# Designing a Binder for an FeS Cluster Biogenesis Domain Protein

Near the end of this target's chain, an arginine stands at the edge of the binding site, with a second arginine close by. Together they give one side of the site a strong positive charge. The rest is quite different: two strands offering greasy side chains and backbone, joined by a loop that contains cysteines.

The target is an FeS cluster biogenesis domain-containing protein from Thermoactinomycetaceae. The binder is a minibinder of 89 residues that meets it with its second helix, its third helix and the loop between them. All the structures and verdicts on binding below come from a model's calculations; nothing here was measured in a laboratory.

Target sequence: MQVLISKEAEQAIQRKIPQESPAVLRLSATDDGCGCGATVLYEFNWDYPRPEDVQIPFYGFTLVYDPDSEVYFDPRVKIDYDPSRDSFTVHSDGQIYLMNIRL

Starting design: QSLFEISVEKLKEIIKDMKNYGYSKEKVKAYLAKFFEVAAQGKGIGIPMDDSPLRIKIYYDLSNVAEDMIEELGISDEEFVKLLDKLLQ

A model of the two together, with the target as the first chain:
């Protein structure tokens, strides 16, 4: 999985790195079996590293995902930032995974 | 007009758009309640972008209203469901 982060998003992430280190930035997807049918839930947040994480280094932080989450994403994932809402969007050319996520 | 009143009017428009898209009353409530619950946990439900412009508009509008209600107004899951019940009567 390739992750493309806009310049604005990268700079915003760098300002939001938590003081408790080491922290990794997790992109995850899980299959939620609740009453909406087989719904996939997406998350983009700081987390503790796990032994099985796939790591993608960026300037000043590391993005991670669990290998089991990869099947729920298109091969190329984009992360953008909206300064008016101080929030992130996670998407591909064909899907929106998350909108208005605050770190 | 308060942010709450603005948010309720936007939610009414979202409900109208969802019915126009073809959602039954029951599916409108179920989807909106689930979307809000998940958003309050810092999670999200995705959508395909190759779909109808109306469905994409519903998603953007709902994401914005939910964030305002959660982050600015502090609306709980329970309060949101009660509001939905009133709006869907």

The two arginines are the target's Arg85 and Arg102. Each variant below is compared with the current lead, which at first is the starting design.

## The third helix near Asn100 and Arg102

What happens if a polar side chain facing the arginines becomes a large aromatic one? Asn64, on the binder's third helix, packs against the target's Arg85 and hydrogen-bonds to its Asn100. The mutation is Asn64Tyr. It is computed to be unfavorable, so the lead stays as it was. Tyr64 packs on both target residues but loses the hydrogen bond to Asn100. Nearby, the binder's Ser63 loses a side-chain hydrogen bond to Asn100, and these lost polar contacts may be part of the cost.

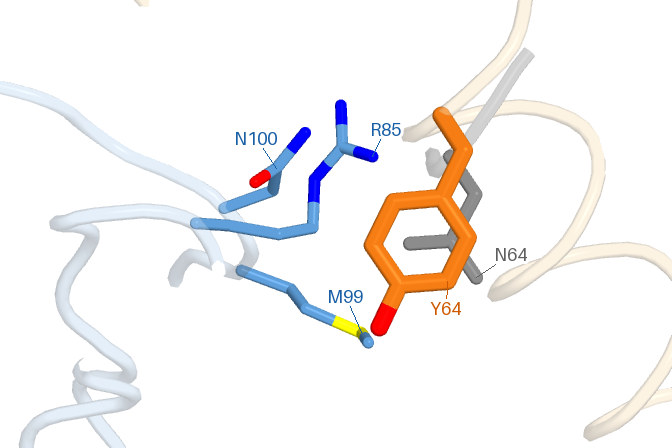
Close-up of Asn64Tyr with the target's Arg85, Met99 and Asn100; the old side chain is gray, the new one orange and the target's residues blue. These views use one predicted model apiece and draw its polar contacts as dashes; the discussion ignores those that don't recur across predictions.

Does it matter if a charge at the edge is reversed? The binder's Glu72, farther along the same helix, forms a salt bridge with the target's Arg102. The mutation is Glu72Arg. Predicted affinity is about the same, and the lead does not change. Arg72 makes no steady contact with the target, as expected when like charges meet. The binder's Glu67 still pairs with Arg102, which may be why the loss costs so little.

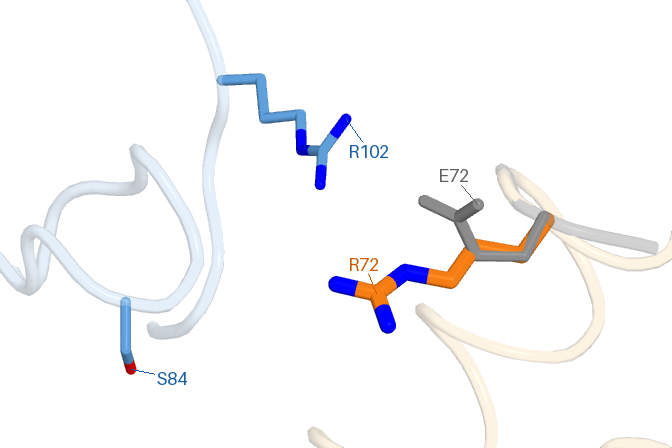
Close-up of Glu72Arg with the target's Ser84 and Arg102.

## The Ile96 strand and the binder's loop

Can a polar side chain replace an aromatic one over a greasy residue? Tyr59, on the binder's third helix, packs against the target's Ile96. The mutation is Tyr59Gln. It is predicted to improve binding by a large margin and becomes the current lead. Gln59 packs on the target's Gln95 and Ile96, and its side chain hydrogen-bonds to the backbone of Ile96. The surroundings change too: the binder's Gly46 gains a backbone pairing with the target's Val40 and Arg55 reaches the backbone of Gly94, while Ile47 and Met49 lose backbone bonds. A side chain that can satisfy exposed strand backbone probably helps, though the resettled loop may share the credit.

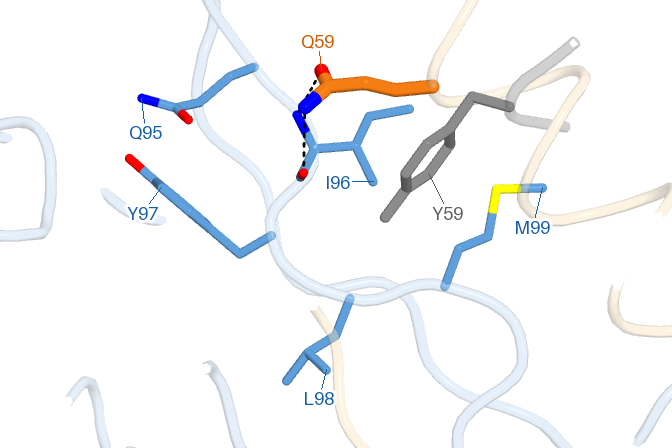
Close-up of Tyr59Gln with the target's Gln95, Ile96, Tyr97, Leu98 and Met99.

How much of a long loop side chain is needed? In this lead, the binder's Lys43 lies against the target's Leu41 and Glu43. The mutation is Lys43Ala. It is far inferior by the score, so the Gln59 design remains the lead. Ala43 makes only marginal contact, probably because it is too short to cover the surface. Two contacts elsewhere also disappear: the salt bridge from the binder's Lys34 to the target's Asp32, and Arg55's bond to Gly94.

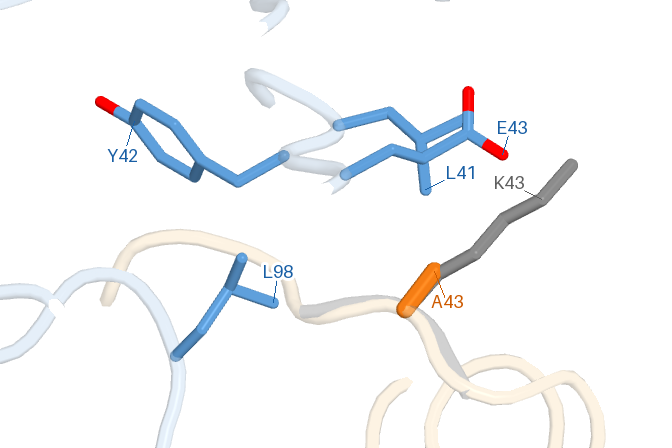
Close-up of Lys43Ala with the target's Leu41, Tyr42, Glu43 and Leu98.

## Along the third helix, from Gly94 to Arg102

Could a shorter, neutral side chain do the work of an arginine? The binder's Arg55, near the start of the third helix, hydrogen-bonds to the backbone of the target's Gly94 and packs on Gln95. The mutation is Arg55Gln. It is predicted to impair binding severely, and the lead is kept. Gln55 has no steady contact with the target, perhaps because it is too short to reach. The whole pose also shifts, and Lys43 and Ile56 lose packing, so the damage cannot be pinned on one lost bond.

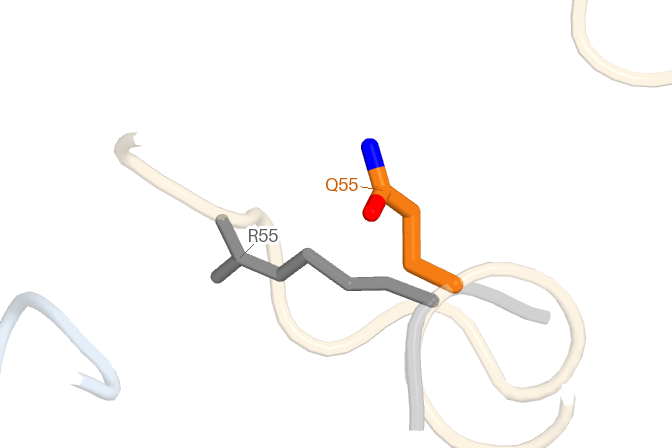
Close-up of Arg55Gln, with the old binder laid onto the new pose and no target residue close enough to be drawn.

What if an acid keeps its charge but loses some length? The binder's Glu67 packs on the target's Asn100 and forms a salt bridge with Arg102. The mutation is Glu67Asp. It is computed to be favorable, and the design carrying both Gln59 and Asp67 becomes the current lead. Asp67 still packs on Asn100 and now forms salt bridges with both Arg85 and Arg102. Engaging the second arginine is a likely source of the gain.

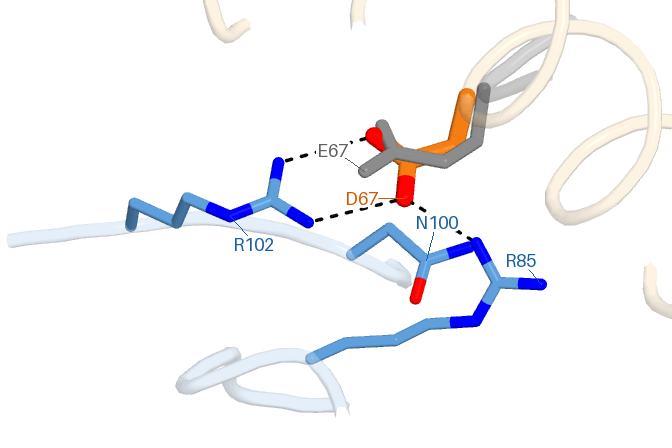
Close-up of Glu67Asp with the target's Arg85, Asn100 and Arg102.

Is the exact shape of a greasy side chain important beside Gly94? The binder's Ile56 packs on that target glycine. The mutation is Ile56Leu. By the score the two are level, and the lead stands. Leu56 packs on Gly94 and also on Gln95. The two side chains are alike in size and greasiness, which probably explains the small effect.

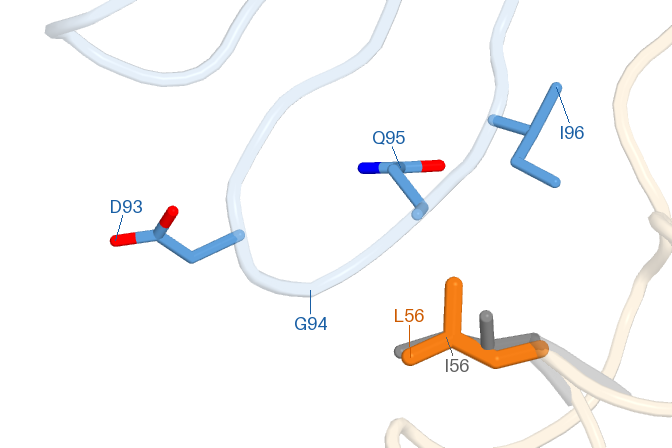
Close-up of Ile56Leu with the target's Asp93, Gly94, Gln95 and Ile96.

## The loop against the Leu41 strand

Does position 43 need a positive charge? The binder's Lys43 still packs on the target's Leu41 and Glu43. The mutation is Lys43Phe. Predicted affinity barely moves, so Lys43 stays in the lead. Phe43 packs on the same two residues. Set beside the alanine variant, this suggests that bulk matters more here than charge.

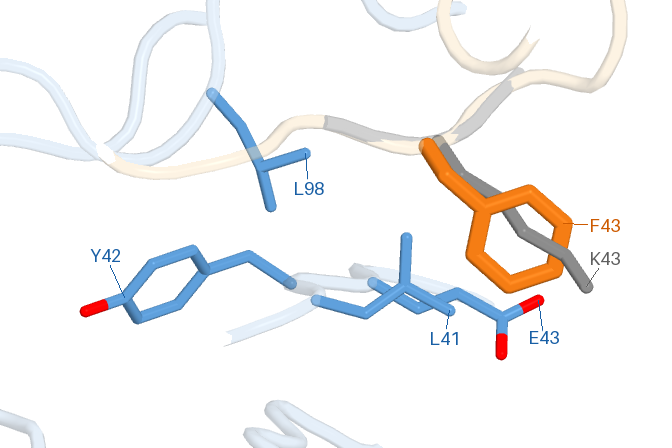
Close-up of Lys43Phe with the target's Leu41, Tyr42, Glu43 and Leu98.

What does a loop isoleucine contribute? The binder's Ile45 packs on the target's Leu41. The mutation is Ile45Gly, which removes the side chain. It is inferior by the score, and the lead is unchanged. Gly45 only grazes Thr39 and Val40, so lost greasy contact is a plausible cause. The binder's Lys34 also gives up its packing on the target's Cys34, and Arg55 exchanges its bond to the Gly94 backbone for one to Gln95.

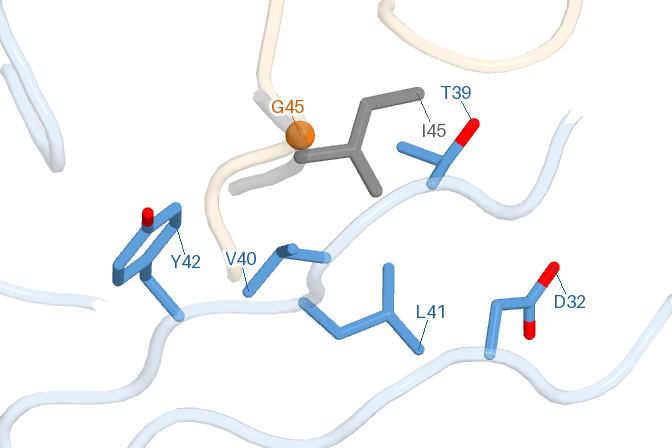
Close-up of Ile45Gly with the target's Asp32, Thr39, Val40, Leu41 and Tyr42.

Can a glycine that pairs through its backbone take on a polar side chain? The binder's Gly44 shares a backbone-to-backbone hydrogen bond with the target's Tyr42. The mutation is Gly44Asn. It is computed to be unfavorable, and Gly44 is retained. Yet Asn44 keeps that bond, adds a side-chain hydrogen bond to the backbone of Tyr97, and packs on Tyr97 and Leu98. The contacts do not explain the result.

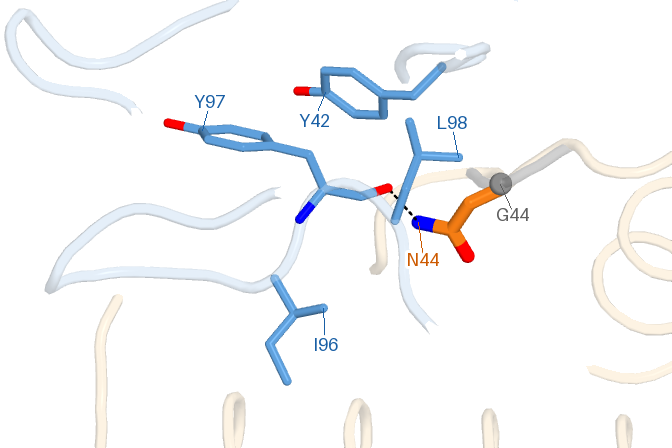
Close-up of Gly44Asn with the target's Tyr42, Ile96, Tyr97 and Leu98.

## The acidic stretch of the third helix

Would a greasy side chain serve at the rim, near Arg102? The binder's Glu71 makes only slight contact with that target arginine. The mutation is Glu71Leu. It makes no real difference to predicted binding, and the lead holds. Leu71 touches Arg102 just as lightly, so there was little interaction to lose.

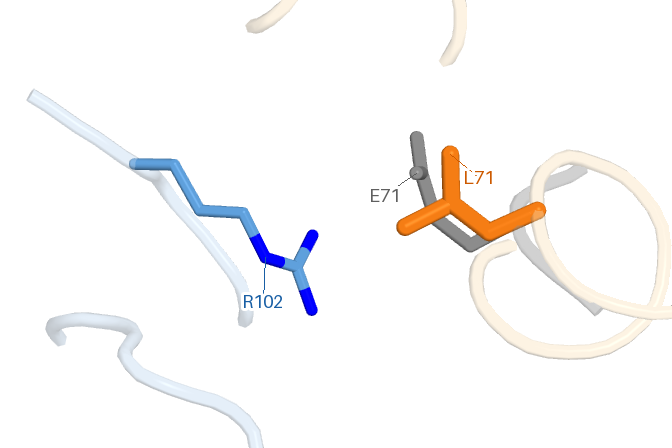
Close-up of Glu71Leu with the target's Arg102.

Can an aromatic residue stand in for an acid between two arginines? The binder's Asp67 bridges the target's Arg85 and Arg102 and packs on Asn100. The mutation is Asp67Tyr. The score places it alongside the lead, which keeps Asp67. Tyr67 packs on Arg85 and Asn100 and hydrogen-bonds to Arg102. The binder's Asp68 loses its salt bridge with Arg85, but Asn64 gains a hydrogen bond to Arg85 and Glu71 a salt bridge with Arg102. These new contacts may offset the lost charge pairs.

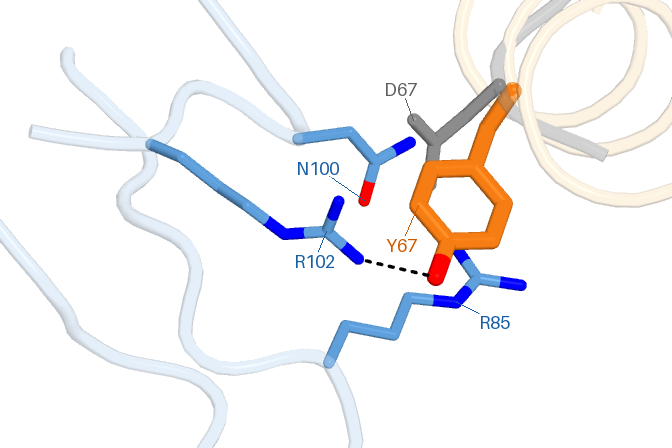
Close-up of Asp67Tyr with the target's Arg85, Asn100 and Arg102.

## Gly44 and Gln59 beside the Ile96 strand

What does a large aromatic side chain do at Gly44? In the lead, this binder residue offers only its backbone bond to the target's Tyr42. The mutation is Gly44Tyr. It is predicted to impair binding strongly, so glycine remains. Tyr44 packs on Leu98, Met99 and Ile101, and its side chain bonds to the backbone of Met99, but the pairing with Tyr42 is gone. The ring's size may push the loop off the strand; the binder's Val38 also loses its packing on Leu41.

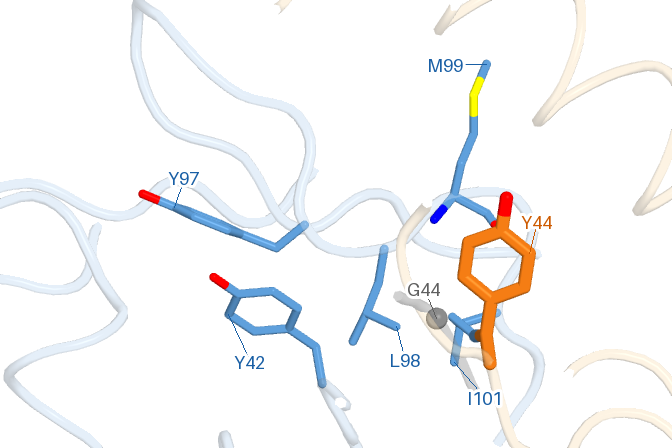
Close-up of Gly44Tyr with the target's Tyr42, Leu98, Met99, Ile101 and Tyr97.

And a slimmer, flexible greasy side chain at the same place? The binder's Gly44 again starts with just its backbone pairing to Tyr42. The mutation is Gly44Met. Its predicted affinity matches the lead's, and nothing is carried forward. Met44 keeps the pairing and packs on the target's Ile96 and Leu98. Its flexibility may let it fit without disturbing the loop, though the added packing brings no computed gain.

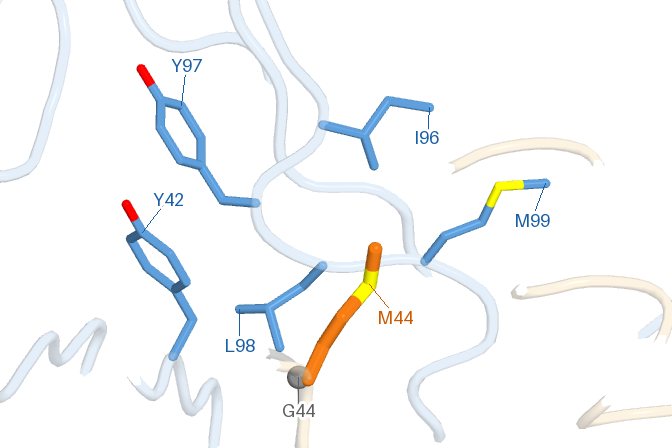
Close-up of Gly44Met with the target's Tyr42, Ile96, Tyr97, Leu98 and Met99.

If a hydrogen-bonding side chain suits position 59, does a longer, charged one suit it too? The binder's Gln59 bonds to the backbone of the target's Ile96 and packs on its side chain. The mutation is Gln59Arg. It is far inferior by the score, and Gln59 stays. Arg59 bonds to the backbones of both Ile96 and Tyr97 and still packs on Ile96, so the contacts do not account for the drop. A cost for placing a charge against a greasy surface is one possibility.

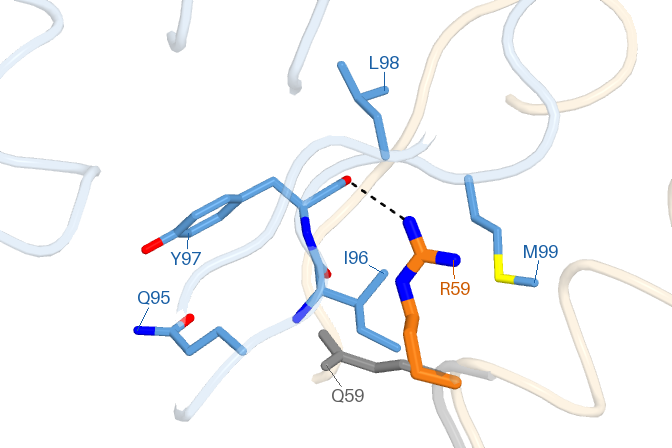
Close-up of Gln59Arg with the target's Gln95, Ile96, Tyr97, Leu98 and Met99.

## Around the rim and the loop again

Will another greasy side chain do at position 45? The binder's Ile45 packs on the target's Leu41. The mutation is Ile45Leu. The prediction is a near tie, and the lead does not move. Leu45 packs on Thr39 instead. Similar size and greasiness probably keep the balance.

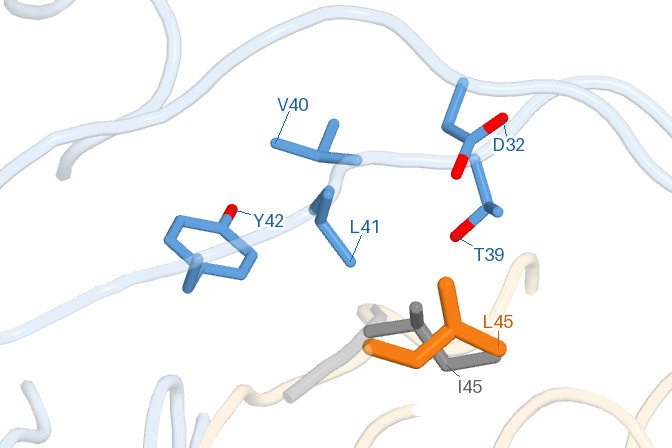
Close-up of Ile45Leu with the target's Asp32, Thr39, Val40, Leu41 and Tyr42.

How does the largest aromatic side chain fare beside Arg85? The binder's Asn64 hydrogen-bonds to the target's Asn100 in this lead. The mutation is Asn64Trp. It is neither favorable nor unfavorable by computation, so Asn64 is kept. Trp64 gives up that bond and packs on Arg85, a contact that may make up for it. Tyrosine did worse here, but in the starting design, and the contacts do not settle why the two differ.

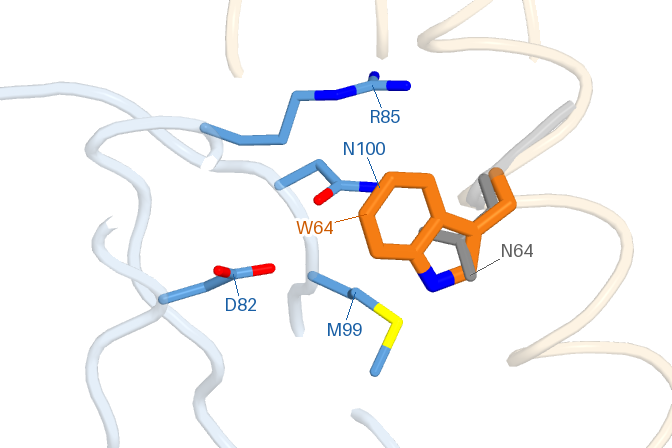
Close-up of Asn64Trp with the target's Asp82, Arg85, Met99 and Asn100.

Can a purely greasy, non-aromatic side chain replace Lys43? The lysine packs on the target's Leu41 and Glu43. The mutation is Lys43Leu. Predicted affinity is effectively equal, and the lead is retained. Leu43 covers the same two residues, again consistent with a need for bulk rather than charge.

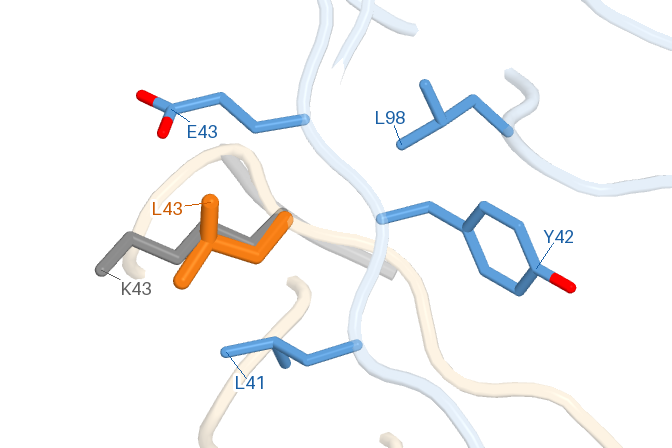
Close-up of Lys43Leu with the target's Leu41, Tyr42, Glu43 and Leu98.

Does a rigid loop proline matter near the cysteine loop? The binder's Pro48 only brushes the target's Ala38. The mutation is Pro48Val. It comes out on a par with the lead, which stays in place. Val48 has equally faint contact with Gly37 and Thr39, so little changes at the surface.

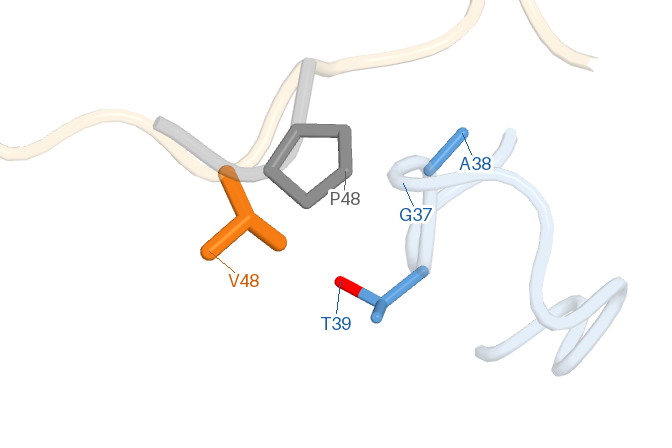
Close-up of Pro48Val with the target's Gly37, Ala38 and Thr39.

## The final design

The best design overall is the lead carrying Tyr59Gln and Glu67Asp. It is predicted to bind far better than the starting design, and its modelled interface is confident.

Final design: QSLFEISVEKLKEIIKDMKNYGYSKEKVKAYLAKFFEVAAQGKGIGIPMDDSPLRIKIQYDLSNVADDMIEELGISDEEFVKLLDKLLQ

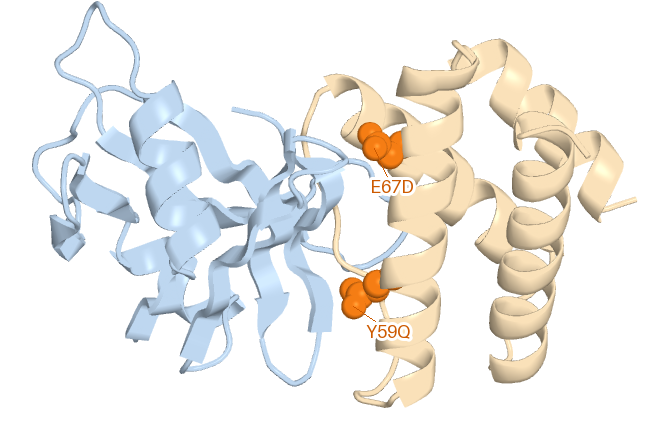
The whole final complex, with the target pale blue, the binder pale orange and the side chains that differ from the start shown as orange spheres.

## What this target wants from a binder

Along the target's Ile96 strand, the predictions favor a neutral side chain that can both pack and hydrogen-bond to backbone. At position 59, glutamine is computed to be much better than tyrosine or arginine. Close by, Arg55 appears important for reaching Gly94, although glutamine is the only replacement tested and it shifts the whole pose.

Against the Leu41 strand, position 43 needs bulk: lysine, phenylalanine and leucine score alike, while alanine falls far behind. Position 45 favors a greasy side chain such as isoleucine or leucine over glycine. At 44, glycine is the safe choice because it leaves the backbone pairing with Tyr42 undisturbed. Methionine is tolerated, but asparagine and especially tyrosine are predicted to hurt, and extra contacts there did not rescue them.

Facing Arg85 and Arg102, a short acid at position 67 is favored over a longer one, though tyrosine scores level with it, so charge is not the only solution. Asn64 is a sound default; tryptophan matches it, while tyrosine was worse in the starting design. The tested changes at 48, 56, 71 and 72 make little difference, which leaves those positions as possible places to adjust other properties.

The broad advice from these predictions is to satisfy the strand's backbone, keep enough bulk over Leu41, and avoid crowding the loop at Gly44 or placing a positive charge at position 59. A longer list of contacts does not guarantee a better predicted binder.